# Nanobody design against a DUF72 domain-containing protein from Sulfuricellaceae

Target sequence: MEKSANHSFYIGSAGWEHPQWEGCFYPDGMPPEWRLTFYNTAFPCVYLAYGEWSGLDLQTLNALVEDTLARFRFVLEPNPAGLSDGDRARLEVLAPRIDPFGGQVVWLEGKLDLKRLAGDLKKLAESTGPVYLISRDHDLAAMNQVKTLLEIMGL

Starting nanobody, numbered sequentially like the target: QVQLQESGGGLVQAGGSLRLSCAASGRTIINYPAGWFRQAPGKEREFVAAVSRSGERTYNADSVKGRFTISRDNAKNTVSLQMNSLKPEDTAVYYCAAHIEREGEPLYHLYWGQGTQVTVSS

In silico complex, binder last:
Amino acid sequence: MEKSANHSFYIGSAGWEHPQWEGCFYPDGMPPEWRLTFYNTAFPCVYLAYGEWSGLDLQTLNALVEDTLARFRFVLEPNPAGLSDGDRARLEVLAPRIDPFGGQVVWLEGKLDLKRLAGDLKKLAESTGPVYLISRDHDLAAMNQVKTLLEIMGL
Amino acid sequence: QVQLQESGGGLVQAGGSLRLSCAASGRTIINYPAGWFRQAPGKEREFVAAVSRSGERTYNADSVKGRFTISRDNAKNTVSLQMNSLKPEDTAVYYCAAHIEREGEPLYHLYWGQGTQVTVSS
């Protein structure tokens, strides 16, 4: 079922909490603390800016790991100033859900050119390591188009 | 083809109780998340309750808090919703939804049952 780690492709968003998703992506009435659990059934990764993951305590980070499927990936922006001791502790908690060798982030924003994207994906599939396609503008329709494209391409 | 099957719906008087159950077909495993949603005529589907993989954490919508209890039995591979103190506004089709572990199925796909009608008369 799963692809080789050499060209695994993941579609996700920058963050999982967005007001425009309430009542449409997240069914009405869903409490905020359940939203990551729901999100990871639709998308296999989420990007977190340094401030987002570095601002969480270890108990909260452990809950994020427990709330996601084993193959789910957090894509973390590195500390621009280098790792602190606190950052190292946080990465240890998140280890089951991050790629130890990193990967490429491909940003998506605005109207997608699916034909061009498919060509870019074919080229990326020739290299090693995971590729994380991350929606910067949280456009669910675009994210679902990419999800379908990846499925059609067998990626 | 994987199917989730709900049971336990029906007609009940206000103030009464029903217990809904959800099971997956074959040798599939109901995984995480697992929960119940409902849809009344002319309305959007709404969240009712969800339960963690272990069963240790549960979440309820505010509208059912204190009245509905979700639970799961991993040995029987079922998810249940105990509905007490039912009100006419609880009338809806109730859907079980879950991630299912099965070889060959998409890893990131939430499966839905066909629904079971719950009607609460005043």

All structures and effects on binding come from comparing computed models, not from measurements.

## 1. A50Y/L107V

As a result of A50Y/L107V, predicted affinity falls sharply. In the template, the best design so far, CDR2 residue Ala50 rests against target Trp34, and CDR3 residue Leu107 against target Arg71. The variant has no reliable binding pose. Tyrosine may crowd the tryptophan, or valine may reach too little of the target; the effects cannot be separated.

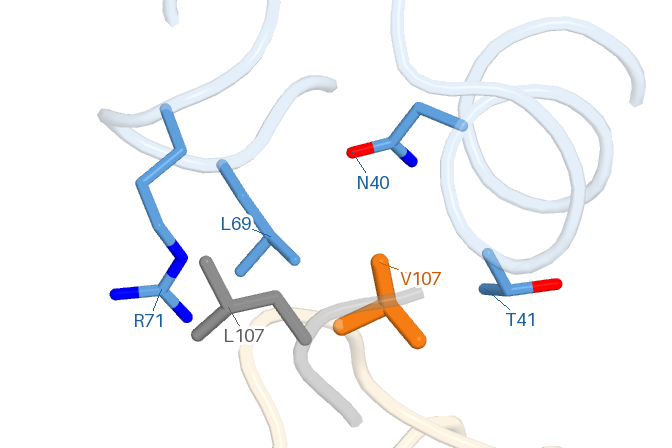
L107V near target Asn40, Thr41, Leu69 and Arg71, with the old side chain gray, the new one orange and target residues blue. Dashes in these pictures mark polar contacts in a single prediction; the description keeps to bonds found in a majority of the models.

## 2. Y59L

According to the model, Y59L likely diminishes binding greatly. Tyr59 in CDR2 lies against target Glu33 and Trp34, whereas the leucine variant cannot be placed with confidence. Leucine is hydrophobic but lacks the flat ring that presumably fits this surface.

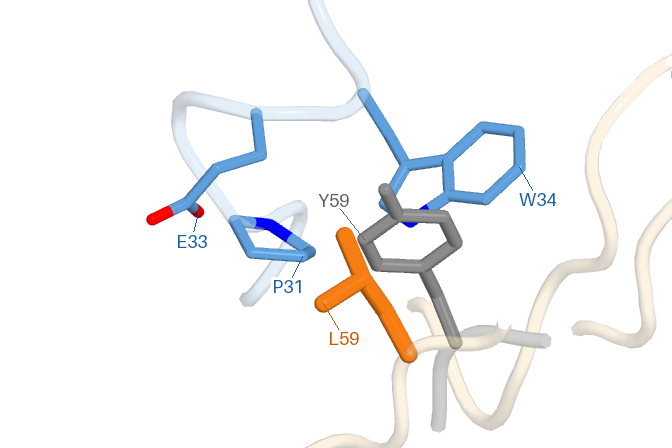
Y59L beside target Pro31, Glu33 and Trp34.

## 3. R53K/L110I

The R53K/L110I binder is predicted to bind much more strongly than the template. In CDR2, Arg53 only grazes target Glu66 and Thr68; lysine keeps the charge and also brushes Leu69. In CDR3, Leu110 contacts target Phe38 and Thr41, while isoleucine keeps only Thr41.

The whole pose shifts. Binder His99 moves from target Leu69 to Thr41, binder Glu101 settles against Leu69, and the binder's Gly104 backbone hydrogen-bonds to target Arg71. In CDR1, Tyr32 loses target Asp67 and Pro33 loses Thr41. This reseating may explain the gain, but neither replacement can be credited alone. Both enter the template.

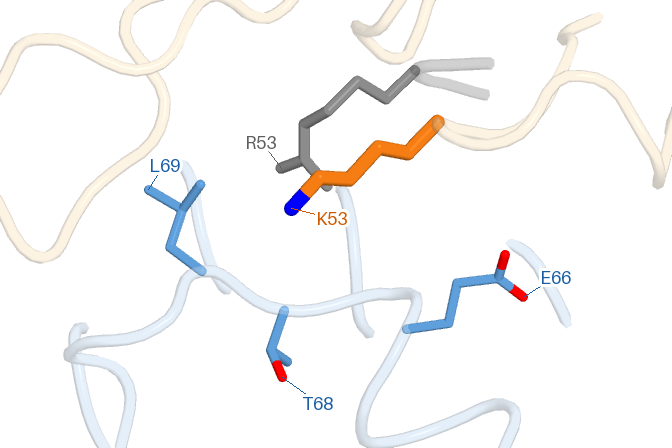
R53K near target Glu66, Thr68 and Leu69.

## 4. S54A

For binding the target, S54A presumably leaves the binder on par with the template. Ser54 in CDR2 hydrogen-bonds to target Glu66, while alanine makes no steady contact. The bond seems dispensable, perhaps because water is an equally good partner. Serine stays.

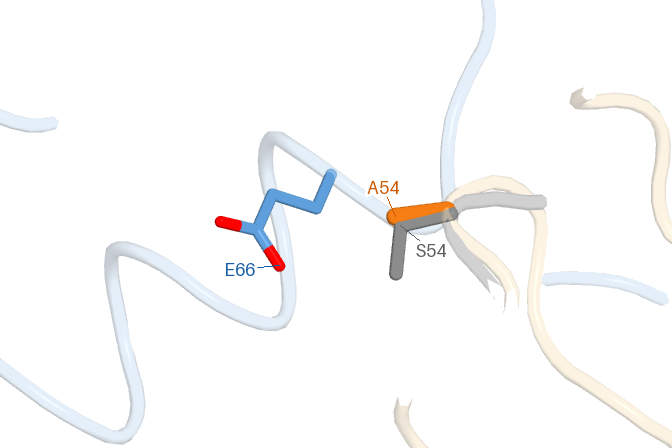
S54A beside target Glu66.

## 5. P106H

The P106H variant shows essentially unchanged predicted binding. Histidine retains this CDR3 proline's backbone hydrogen bond to target Asn40 and its contacts with Pro44 and Arg71, suggesting that the proline ring is not essential. Elsewhere, binder Gly104 loses its bond to target Arg71, while the binder's Ser54 backbone bonds to target Glu66 and its Tyr108 meets target Thr68. The template keeps proline.

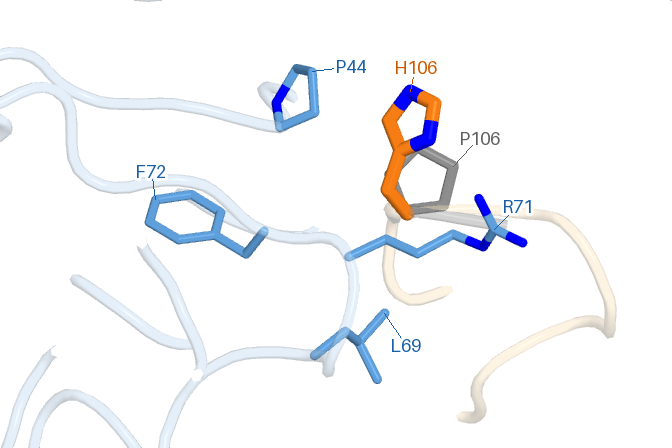
P106H near target Pro44, Leu69, Arg71 and Phe72.

## 6. R57Q/L107H

Swap in R57Q/L107H and the binder is expected to be far weaker. Arg57 in CDR2 forms salt bridges with target Glu66 and Asp67, and binder Leu107 now sits against target Ala42, Phe43 and Pro44. No dependable pose emerges for the variant. Glutamine removes the complementary charge and histidine brings polarity to a hydrophobic patch, so either could be responsible.

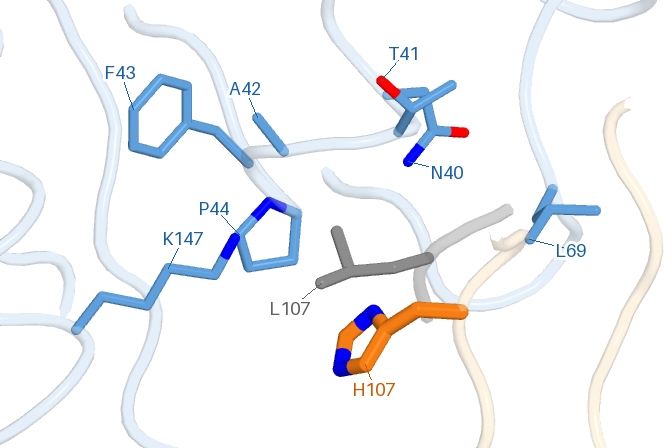
L107H, overlaid on the template's pose, near target Asn40 to Pro44, Leu69 and Lys147.

## 7. A50Y/S52Y

With A50Y/S52Y, computed affinity drops steeply. Both CDR2 positions face target Trp34, Ala50 in close contact and Ser52 only marginally, and the variant's placement is uncertain. Two large rings probably exceed the available space. A50Y has now appeared in two much weaker variants, though in neither by itself.

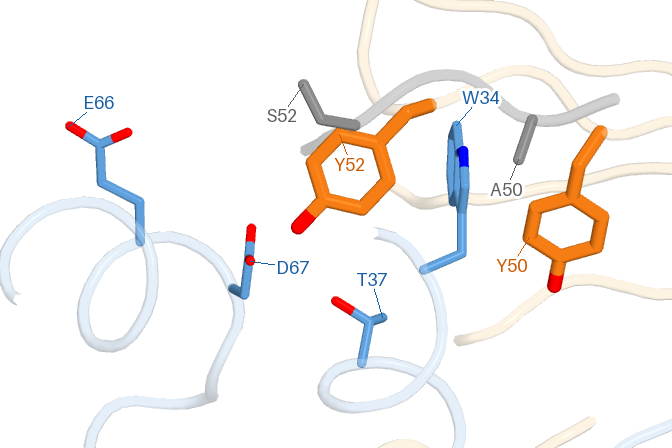
S52Y and A50Y near target Trp34, Thr37, Glu66 and Asp67.

## 8. E105S

The model indicates that E105S likely enhances binding. Glutamate and serine at this CDR3 position both just skim target Leu69 and Arg71, so the contacts do not explain the gain. Shedding a negative charge that makes no salt bridge may help. Ser105 joins the template.

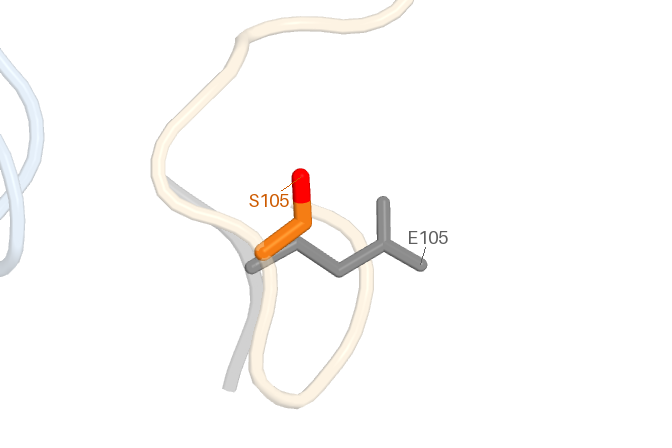
E105S, with no target residue close enough to be drawn.

## 9. K53D

The K53D binder is modelled as binding far more weakly than the template. Binder Lys53 lies near the like charge of target Arg97, so reversing its charge might seem attractive, yet the variant finds no convincing pose. Target Glu66 is also nearby, and repulsion from it may outweigh any attraction to Arg97.

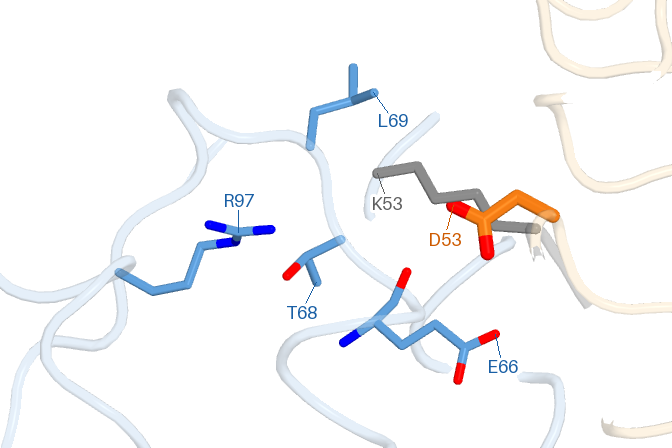
K53D, overlaid on the template's pose, near target Glu66, Thr68, Leu69 and Arg97.

## 10. Y59W/P106D

In terms of predicted binding, Y59W/P106D makes the binder far inferior to the template. Binder Tyr59 covers target Glu33 and Trp34, while binder Pro106 bonds through its backbone to target Asn40 and touches Pro44 and Arg71. None of these contacts can be assigned reliably in the variant. Tryptophan may be too large, or aspartate may be unsuitable where neutral histidine is tolerated.

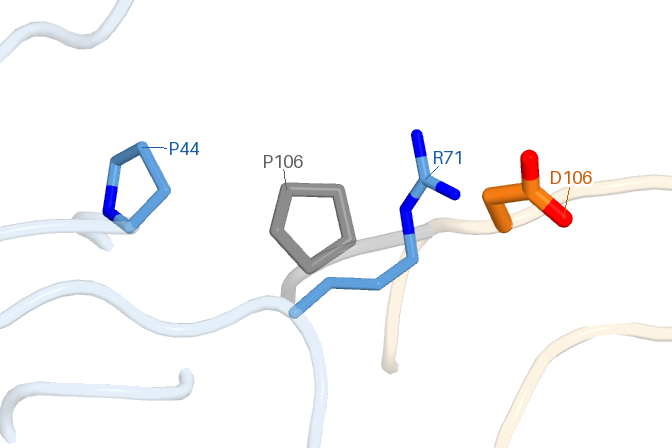
P106D, overlaid on the template's pose, beside target Pro44 and Arg71.

## 11. E101W

The E101W variant shows much poorer computed binding. Glu101 in CDR3 leans on target Leu69. Although a hydrophobic ring could suit a leucine neighbour, the variant lacks a trustworthy pose. Tryptophan may be too bulky here or may disturb the loop's shape.

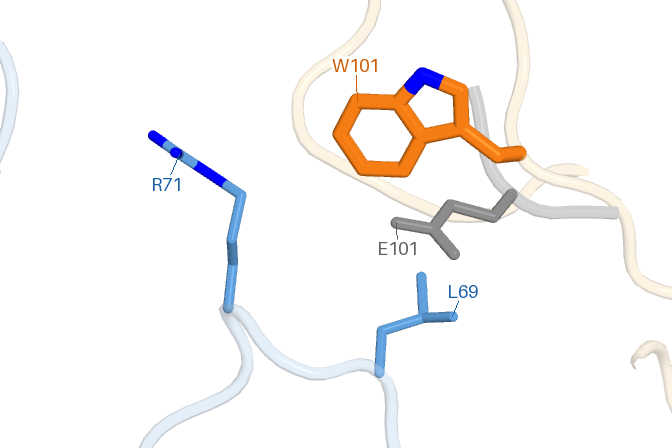
E101W, overlaid on the template's pose, near target Leu69 and Arg71.

## 12. A50V

Introduce A50V and the nanobody ends up a far weaker binder in the model. Binder Ala50 touches target Trp34 with a single methyl group, and valine yields no well-defined complex. This isolated replacement suggests that even two extra carbons are too many.

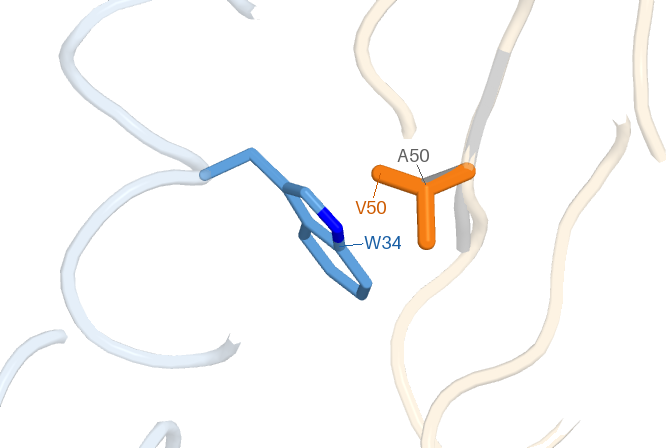
A50V, overlaid on the template's pose, beside target Trp34.

## 13. Y108N

Following Y108N, predicted affinity decreases greatly. Tyr108 in CDR3 contacts target Thr37, Asn40, Thr41, Thr68 and Leu69. Its backbone pairs with that of Asn40, and its side chain hydrogen-bonds to the Asp67 backbone. Asparagine bonds to the Asn40 backbone and still touches Thr41 and Leu69, but loses Thr37, Asp67 and Thr68.

Binder Gly104 and Pro106 also lose their backbone bonds to the target, and new contacts from binder Tyr32, Lys53 and His99 do not compensate. The tyrosine appears to anchor the loop by spanning two stretches of the target.

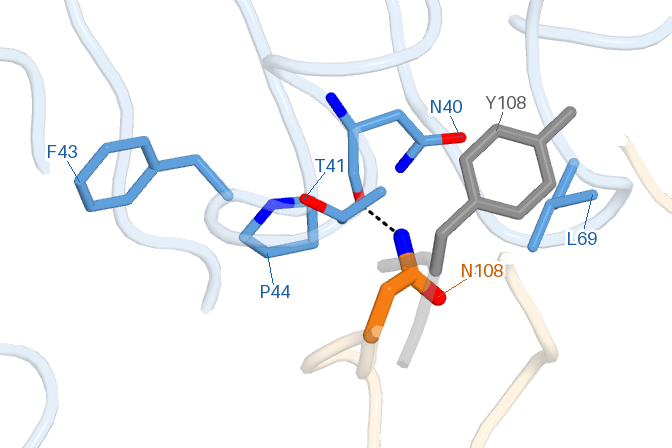
Y108N, with the template laid onto the new pose, near target Asn40, Thr41, Phe43, Pro44 and Leu69.

## 14. H99Y

Going by the model, H99Y likely strengthens binding. His99 in CDR3 contacts only target Thr41. Tyrosine keeps that contact, extends to Trp34 and Thr37, and hydrogen-bonds to Trp34, while binder Ile110 gains contact with target Phe38. The longer aromatic side chain probably fills space along this helix that histidine leaves open. Tyr99 is carried forward.

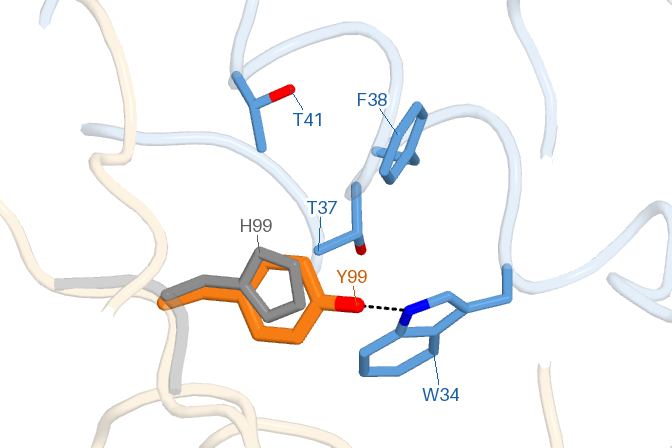
H99Y beside target Trp34, Thr37, Phe38 and Thr41.

## 15. A50S

The A50S binder is expected to bind much more weakly than the template. Serine touches target Trp34 just as alanine does, and binder Tyr108 loses target Thr68. These small changes hardly account for so large an effect, but burying a hydroxyl without a partner could. Together with A50V, this suggests that position 50 must be both small and nonpolar.

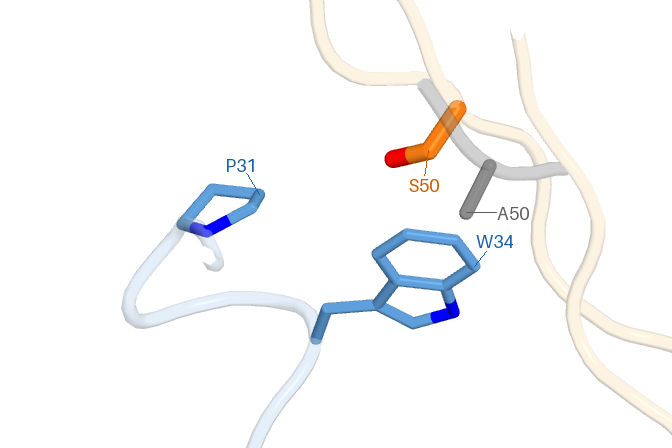
A50S near target Pro31 and Trp34.

## 16. R57P

As a partner for the target, the R57P binder is presumably inferior to the template. Binder Arg57 contacts target Ala63 and forms salt bridges with Glu66 and Asp67; proline makes no lasting contact. Binder Ser52 and Ser54 also lose their hydrogen bonds to Glu66, although binder Tyr99 gains target Phe38. The lost charge probably matters, and proline may additionally distort CDR2.

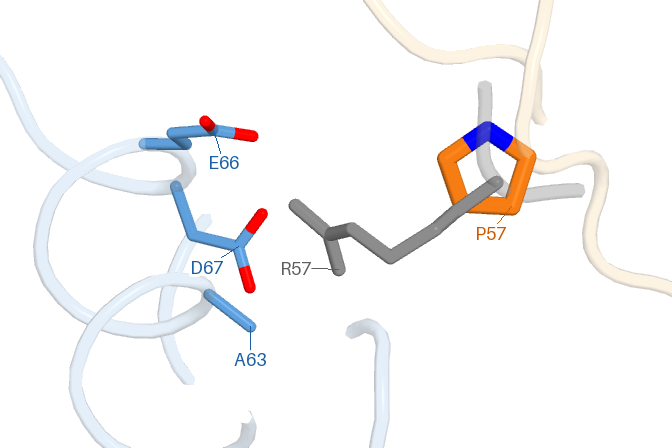
R57P near target Ala63, Glu66 and Asp67.

## 17. S105F

The S105F variant shows about the same modelled binding. Binder Ser105 lightly touches target Leu69 and Arg71, and phenylalanine only brushes Leu69. Comparable results for such different neutral residues fit the idea that the earlier gain came from removing glutamate. Serine is retained.

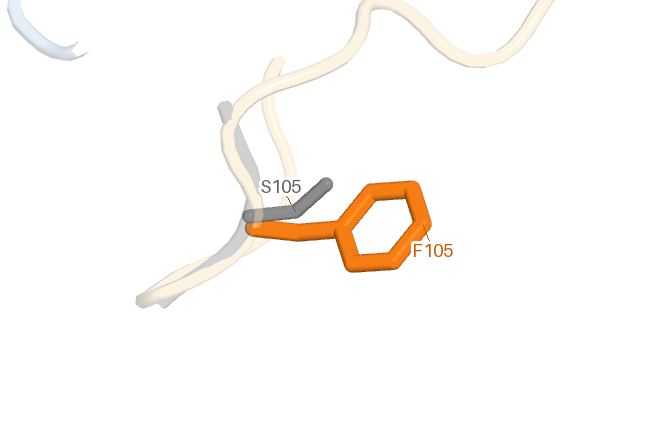
S105F, with no target residue near enough to be drawn.

## 18. G104Q

Put in G104Q and the binder is predicted to bind much like the template. Gly104 in CDR3 makes a backbone hydrogen bond to target Arg71, whereas glutamine packs against that residue instead. One modest interaction seems to substitute for another, and glycine remains.

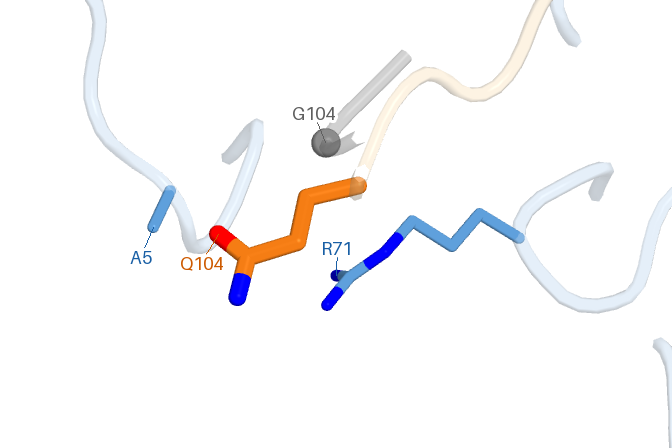
G104Q near target Ala5 and Arg71.

## What the target wants from a binder

The best design is variant 14, which carries R53K/H99Y/E105S/L110I. It has a confidently modelled interface and is predicted to bind far better than the starting nanobody.

Final sequence: QVQLQESGGGLVQAGGSLRLSCAASGRTIINYPAGWFRQAPGKEREFVAAVSKSGERTYNADSVKGRFTISRDNAKNTVSLQMNSLKPEDTAVYYCAAYIEREGSPLYHIYWGQGTQVTVSS

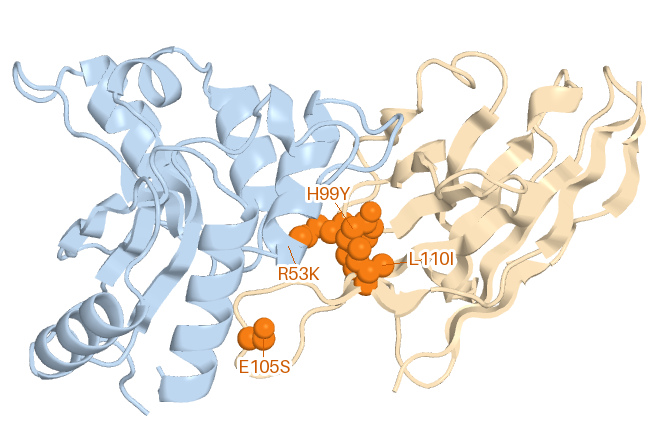
The final complex, with the target pale blue, the binder pale orange and side chains that differ from the start as orange spheres.

The predictions favor a close fit around target Trp34, with a small nonpolar alanine at binder position 50 and tyrosines at 59 and 99. Binder Pro33 and framework Phe47 also contact this tryptophan, and framework Phe37, Glu46, Phe47 and Ala61 meet the target loop from Pro27 to Pro31, though none of these was varied.

Near target Glu66 and Asp67, the models favor positive charge, supplied by binder Lys53 and Arg57. In CDR3, they favor Tyr108 reaching from target Asn40 to Asp67. Hydrophobic contacts from binder Leu107 and Ile110 accompany it, but those positions were only changed in pairs with others. A neutral residue is preferred at 105, and positions 54, 104 and 106 each tolerate at least one alternative.

The predictions argue against added bulk or polarity at binder position 50, negative charge at 53, proline at 57, tryptophan at 101, and giving up the aromatic ring at 59 or 108.